Interviewer: The target is Group-specific protein, from Bacillus cereus, and the binder is a nanobody.
Target sequence: MNKSLSDSSNQLLQEIDRKMSIIESMLILRYISGYVPIEEAYEVHQMLLEVFQLLLMLQHESKMASLAKGLSLQLQTIQEAYTRIIR
Starting nanobody: QVQLQESGGGLVQAGDSLRLSCAASGRTFGIKQVGWFRQAPGKEREFVAGIFWRGENTHYADFVKGRFTISRDNVKNTVYLQMNSLKPEDTAVYYCAASKKYIFFGGPDDIAYWGQGTQVTVSS

The predicted pose of the binder on its target:
Amino acid sequence: MNKSLSDSSNQLLQEIDRKMSIIESMLILRYISGYVPIEEAYEVHQMLLEVFQLLLMLQHESKMASLAKGLSLQLQTIQEAYTRIIR
Amino acid sequence: QVQLQESGGGLVQAGDSLRLSCAASGRTFGIKQVGWFRQAPGKEREFVAGIFWRGENTHYADFVKGRFTISRDNVKNTVYLQMNSLKPEDTAVYYCAASKKYIFFGGPDDIAYWGQGTQVTVSS
């Protein structure tokens, strides 16, 4: 992570990265299977909400505004792909 | 393994434009984003620009916003850095970098693959 950031900001970035990676991994798995169990759909939905909330916290850091915007757009791209599978 | 090959560096005058290319070969599965770092003599490598592998969303370091544009050709698996209005302060070795993480703003541990670098020299 960035050495010039606080420990809490670096921890926030690591948590965002970890959750986005989990969501994408689940998307790839379910894209292959063509099916998402309802329990997993709920879990993915909750995790998406958590990451959007974390990104809002990140946006309050002026140094992180550009990164937060890019990650938000990327998360929206992932979310749109996932919704197409759930139907 | 992913191999990254940079090209397009050189000696230019202040105000000129230059386009760097980074060709990616090998297994790109799991790559979250590709981007550029630069390193001037005696300084640490610093982030310049990144593009997410899925969706092609971009982000930039504050110092280059407005002058540089990152883009990707998915057919050629090539990432470009268009650098306009170059300044002597932009003189550095530019490295292509690929990450398996959504955030590679940080040290070497966040980068899975580096290119060998291409020199950009901007004379006044």
Every structure and every verdict on binding here is computed from predicted models; nothing was measured.

Interviewer: Take N57S together with I103N. Does this pair give the binder better affinity for the target than the starting design has?

Designer: Counting straight along the chain, N57 is in CDR2. It hydrogen-bonds to the target's Q74 and to the backbone of its L73, and also packs against L73. I103, in CDR3, sits against the target's L13, D17 and L71. The prediction is no: much poorer affinity. The model finds no reliable placement for this variant, so there are no new contacts to read. A likely reason is that asparagine is too polar for the oily neighbors of I103, though N57S may share the blame. The start remains the current lead.

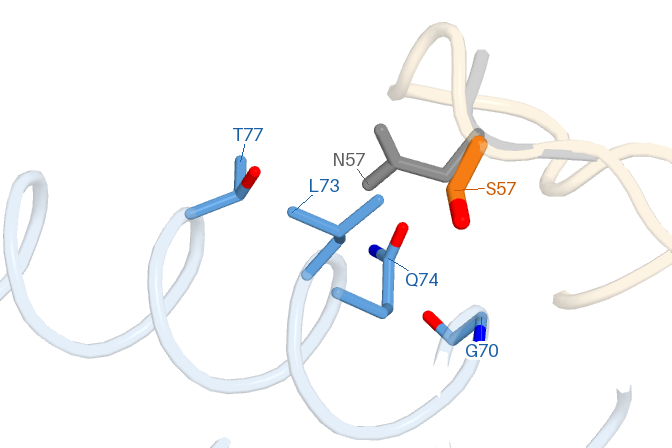
N57S laid onto the earlier design's pose, with the old side chain in gray, the new one in orange and the target's G70, L73, Q74 and T77 in blue. Only one of the repeated predictions is pictured each time, with dashes for its possible hydrogen bonds; a bond that most other predictions lack is treated as absent in the text.

Interviewer: Next, K101L alone. Will the target be bound less tightly after this mutation?

Designer: K101 is a CDR3 lysine resting against the target's D17. Yes, less tightly, by the prediction. The modelled complex is too uncertain to show what L101 touches. My inference is that leucine gives up a positive charge beside an acidic residue. The lead is unchanged.

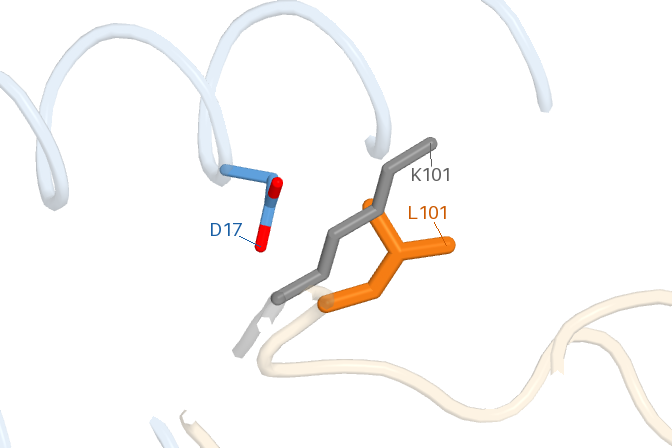
K101L, with the target's D17 drawn.

Interviewer: Then G55T with Y102I. Is that variant a gain or a loss for binding, in your view?

Designer: G55, in CDR2, only grazes the target's Q74 and T77. Y102, in CDR3, does far more: its backbone hydrogen-bonds to D17, it hydrogen-bonds to E24, and it packs on M20 and Q74. Seemingly a loss, according to the model, which offers no dependable pose. Isoleucine has neither the ring nor the hydroxyl of tyrosine, which probably hurts, but the two mutations can't be separated here. The start still leads.

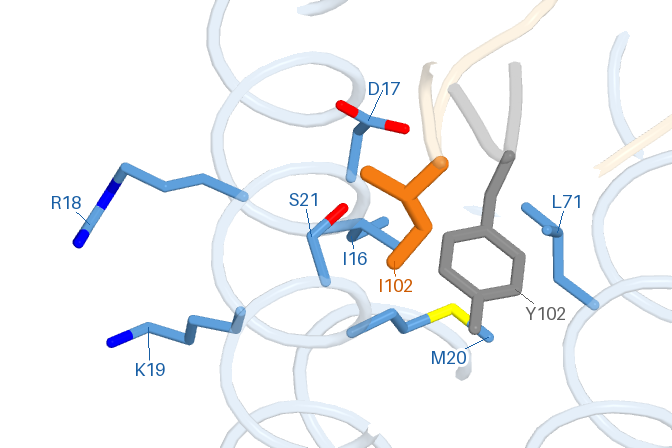
Y102I laid onto the earlier design's pose, with the target's I16, D17, R18, K19, M20, S21 and L71 drawn.

Interviewer: What about F52M plus G106L? Better affinity than the current lead?

Designer: F52 is a CDR2 phenylalanine packed against the target's G70, L71 and Q74. G106, in CDR3, has only a marginal contact with N2. No, poorer affinity is predicted. Again, the new contacts can't be trusted. Methionine is oily but lacks the flat aromatic ring, which may matter at 52; how much G106L contributes is unknown. Neither mutation is kept.

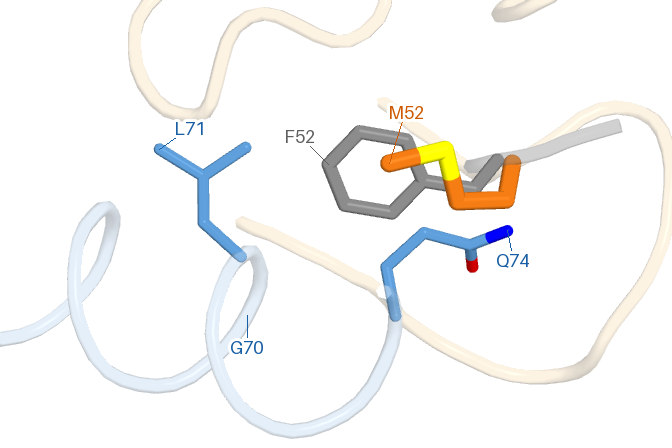
F52M laid onto the earlier design's pose, with the target's G70, L71 and Q74 drawn.

Interviewer: Now G55N by itself. Is the target bound less tightly?

Designer: This is the same CDR2 glycine that lies close to the target's Q74 and T77 without really engaging them. Yes, less tightly, the prediction says, and the binding pose is left unsettled. Perhaps there is little room for a side chain where glycine has none. The lead stays put.

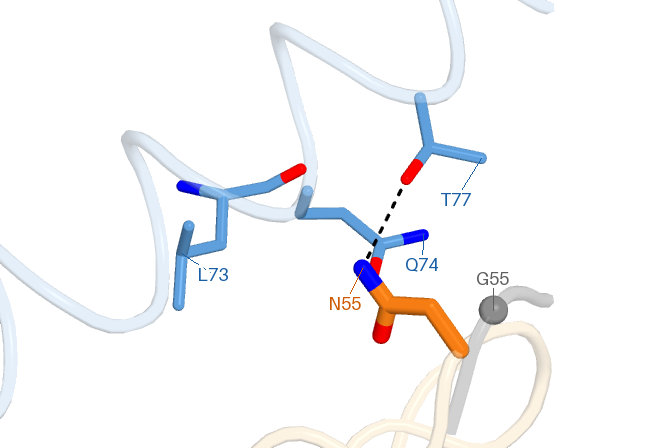
G55N, with the target's L73, Q74 and T77 drawn.

Interviewer: Y102R puts a positive charge near the target's E24 and D17. A gain or a loss?

Designer: The tyrosine it replaces packs on M20 and Q74, hydrogen-bonds to E24, and pairs through its backbone with D17. Seemingly a loss, in the model's estimate, with no trustworthy view of R102. Charge alone apparently doesn't make up for the missing aromatic ring. Y102 stays.

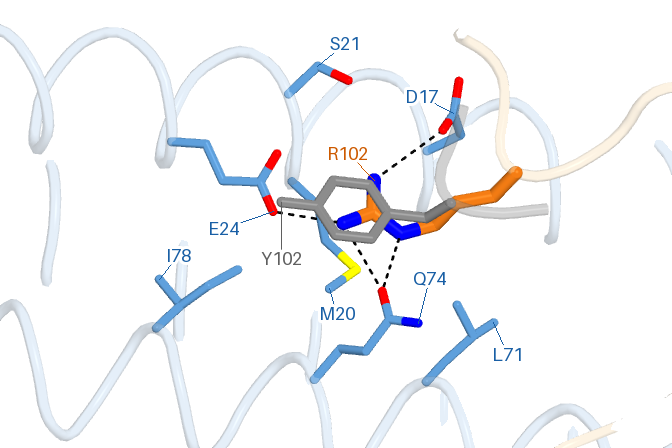
Y102R, with the target's D17, M20, S21, E24, L71, Q74 and I78 drawn.

Interviewer: Same position, Y102W. Does that improve affinity over the current lead?

Designer: The starting contacts are those I just gave for Y102. Yes, better affinity is predicted. W102 keeps the backbone hydrogen bond to D17 and packs on M20, E24, L71, Q74 and I78. There is a price: the side-chain hydrogen bond to E24 goes, as does R54's salt bridge with E24, and N57 shifts from L73 to G70. The larger aromatic surface is the likely benefit. Y102W is carried forward in the new lead.

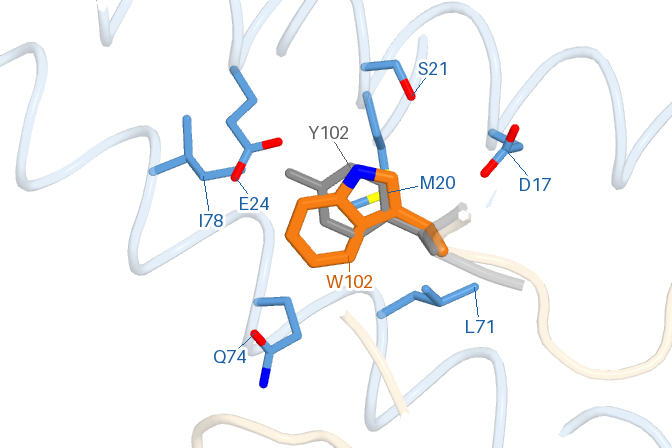
Y102W, with the target's D17, M20, S21, E24, L71, Q74 and I78 drawn.

Interviewer: On that W102 background, G55S with K101L. Will the target be held less tightly?

Designer: G55 is still just skirting Q74, and K101 still lies against D17. Yes, less tightly, by prediction. Yet the contacts look respectable: S55 hydrogen-bonds to Q74 and packs on T77, L101 still packs on D17, and N57 picks up bonds to Q74 and T77. R54 loses its backbone hydrogen bond to Q74. Contacts alone don't explain the result, though the lost lysine charge may play a part. The lead keeps G55 and K101.

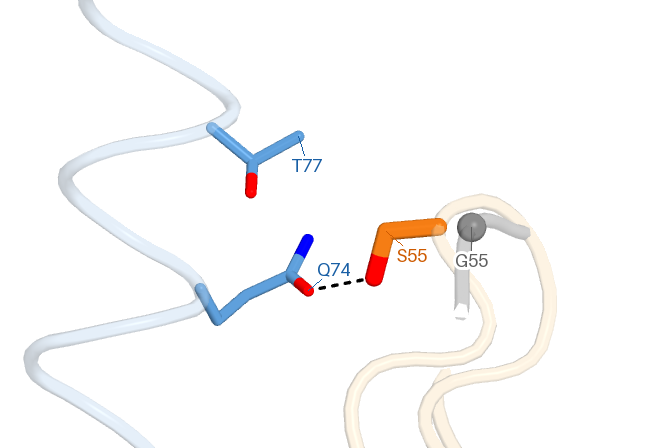
G55S, with the old binder laid onto the new pose and the target's Q74 and T77 drawn.

Interviewer: I103L and G106L together: gain or loss?

Designer: I103 now packs on the target's L13 and L71, while G106 is merely near M1. Seemingly a loss, the model suggests. That is surprising on contacts: L103 reaches L13, I16, L67 and L71, while L106 packs on L13 and M64 and its backbone hydrogen-bonds to N2. The listed contacts give no reason for the drop, so I'd leave it unexplained. Neither leucine is retained.

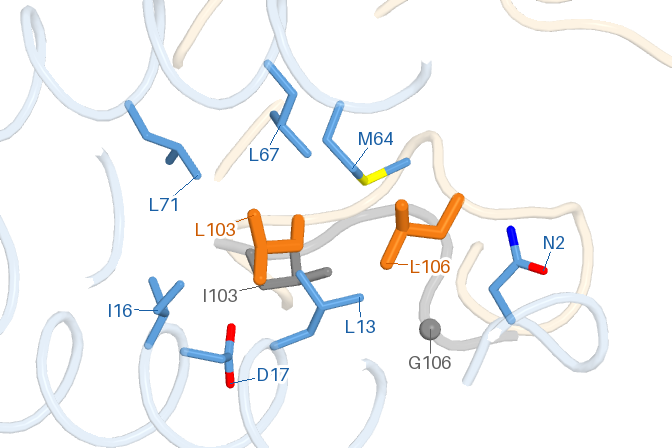
I103L and G106L, with the target's N2, L13, I16, D17, M64, L67 and L71 drawn.

Interviewer: And G106Y alone? Better affinity than the lead?

Designer: G106 starts with only that slight approach to M1. No, about equal affinity is predicted. Y106 packs on N2 and M64, and N57 regains packing on L73. The added contacts may simply be too peripheral to count for much. G106 stays in the lead.

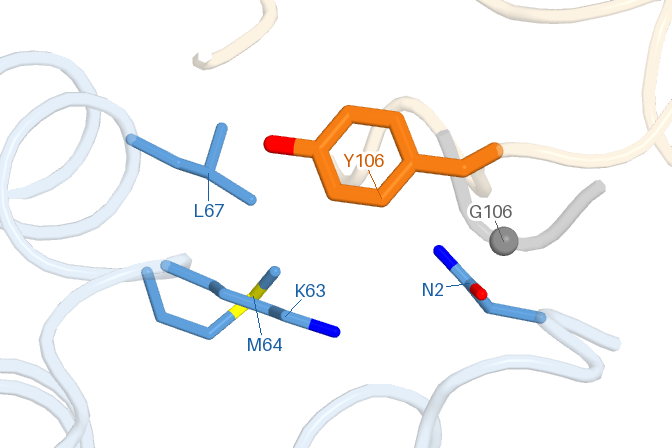
G106Y, with the old binder laid onto the new pose and the target's N2, K63, M64 and L67 drawn.

Interviewer: One residue earlier, F105Y. Is binding weakened?

Designer: F105, also in CDR3, packs on the target's M64 and L67. No, equally tight binding is expected. Y105 keeps both contacts and adds a hydrogen bond from its backbone to N2. The two side chains are both aromatic and similar in size, which fits so small a change. F105 remains.

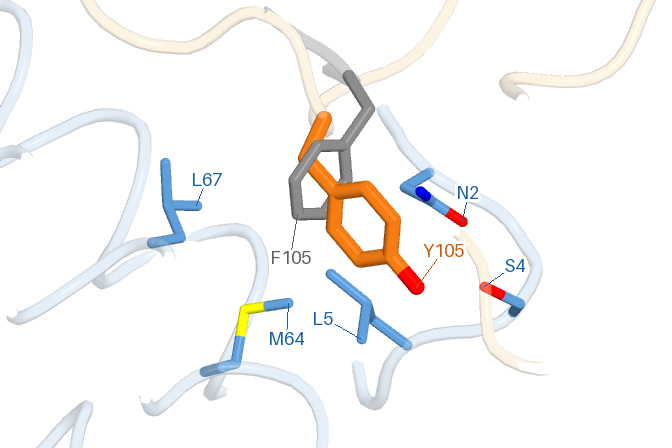
F105Y, with the target's N2, S4, L5, M64 and L67 drawn.

Interviewer: K101L returns, this time with G106Y. Gain or loss?

Designer: K101 packs on D17, and G106 has almost nothing to hold. Seemingly a gain, on the model's reading. The pose shifts: Y106 packs on N2, L13, M64 and L67, its side chain hydrogen-bonds to the backbone of K63, and its own backbone bonds to N2. L101 still packs on D17, and R54's salt bridge with E24 returns. The tyrosine's wider reach may outweigh the lysine's lost charge, but the credit belongs to the pair. Both mutations join Y102W in the lead.

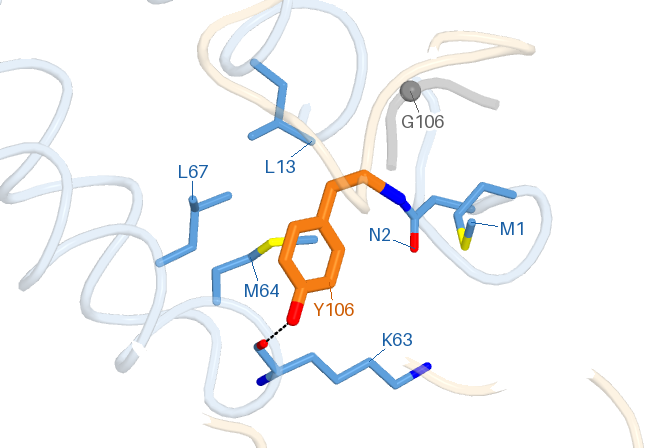
G106Y, with the target's M1, N2, L13, K63, M64 and L67 drawn.

Interviewer: In this new setting, W102Y restores the original tyrosine. Does it raise affinity?

Designer: W102 now packs on D17, M20, S21, E24, L71 and Q74, with a side-chain hydrogen bond to S21 and a backbone one to D17. No, poorer affinity is predicted. Y102 keeps the D17 bond and regains one to E24, but packs only on M20 and L71. The smaller ring system probably covers too little. W102 stays.

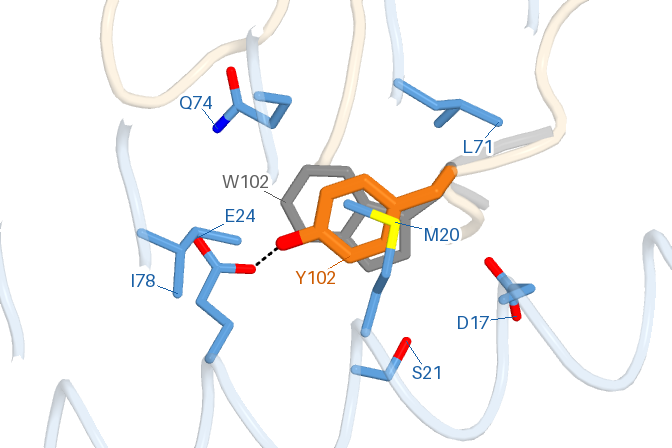
W102Y, with the target's D17, M20, S21, E24, L71, Q74 and I78 drawn.

Interviewer: H59V with I103F. Is the target bound less tightly?

Designer: H59, in CDR2, packs on the target's L67, and I103 on L13 and D17. Yes, far less tightly, the prediction says, with no credible pose to inspect. Phenylalanine is oily but bulkier than isoleucine, so poor fit is one possibility; H59V could equally be responsible. The lead is unchanged.

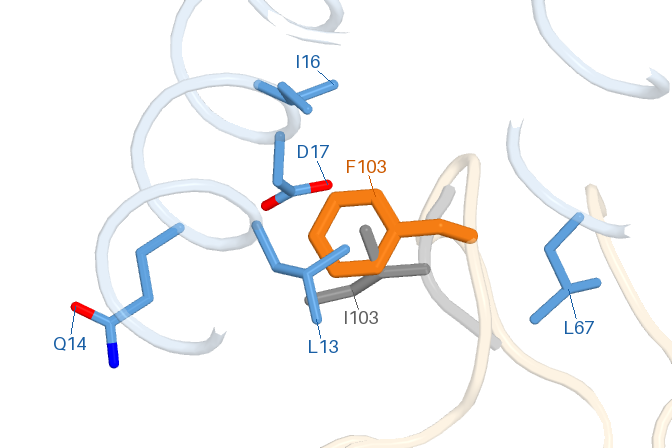
I103F, with the target's L13, Q14, I16, D17 and L67 drawn.

Interviewer: F105P and D109S, both in CDR3. Gain or loss?

Designer: In the current lead, neither F105 nor D109 has a steady contact with the target. Seemingly a large gain, as modelled. P105 and S109 don't touch the target steadily either; the one recorded addition is Y106 packing on L5. Contacts hardly account for such a jump. Proline is rigid and might steady the loop, but that is a guess, and the pair can't be split. Both mutations are carried forward.

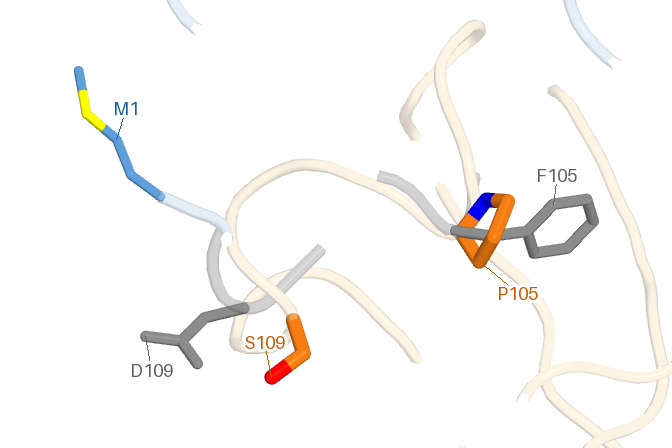
F105P and D109S, with the target's M1 drawn.

Interviewer: K32L with Y106I: does affinity improve on that lead?

Designer: K32, in CDR1, forms a salt bridge with the target's E24. Y106 packs on L5, L13, M64 and L67 and hydrogen-bonds to the backbone of K63. No, much poorer affinity is predicted, and the model can't place the variant with confidence. Leucine cannot pair with E24, and isoleucine cannot make tyrosine's side-chain hydrogen bond; either loss could matter. Both old residues stay.

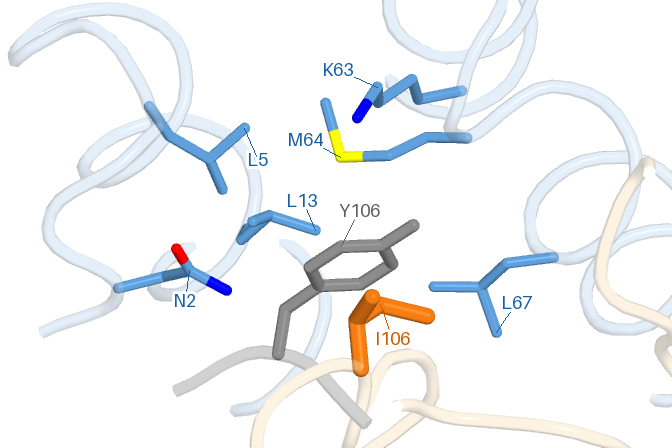
Y106I laid onto the earlier design's pose, with the target's N2, L5, L13, K63, M64 and L67 drawn.

Interviewer: And I103D with P108Y? Less tight?

Designer: I103 packs on L13 and D17, while P108 has no lasting contact. Yes, far less tight, by prediction, and the pose is unreliable. Aspartate puts a negative charge near the target's own D17 and among oily residues, a plausible cause, though P108Y is untested alone. The lead holds.

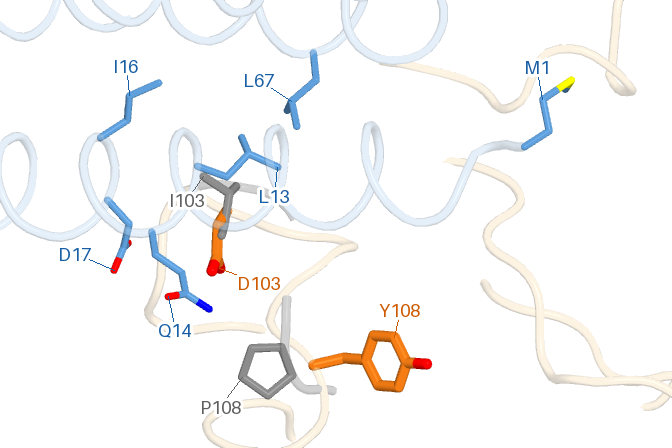
I103D and P108Y, with the target's M1, L13, Q14, I16, D17 and L67 drawn.

Interviewer: So which design finishes on top?

Designer: The one carrying Y102W, K101L, G106Y, F105P and D109S, predicted to bind far better than the start.
Final design: QVQLQESGGGLVQAGDSLRLSCAASGRTFGIKQVGWFRQAPGKEREFVAGIFWRGENTHYADFVKGRFTISRDNVKNTVYLQMNSLKPEDTAVYYCAASKLWIFPYGPSDIAYWGQGTQVTVSS

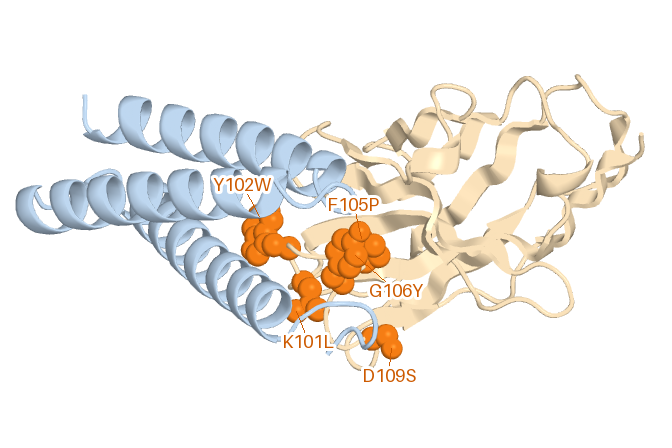
The whole final complex, with the target in pale blue, the binder in pale orange and the side chains that differ from the start as orange spheres.

Interviewer: What does this target want from a binder?

Designer: The predictions favor a large aromatic at 102, against the target's M20, L71 and Q74. Tryptophan beats tyrosine in both settings; arginine loses, as does isoleucine in a pair. At 106, tyrosine reaches L5, L13, M64 and L67, but it helps only alongside K101L, and K101L without it does worse. Leucine and isoleucine at 106 appear only in losing pairs.

Keep isoleucine at 103: asparagine, leucine, phenylalanine and aspartate all do worse, though always with a partner mutation. Keep F52 on G70 and L71, and the positive K32 and R54 facing E24. N57 and H59 also make contacts worth preserving, but their replacements were never tested alone. Leave 55 as glycine, since asparagine alone and threonine or serine in pairs all lose. Finally, proline at 105 with serine at 109 is favored as a pair, for reasons the contacts don't reveal.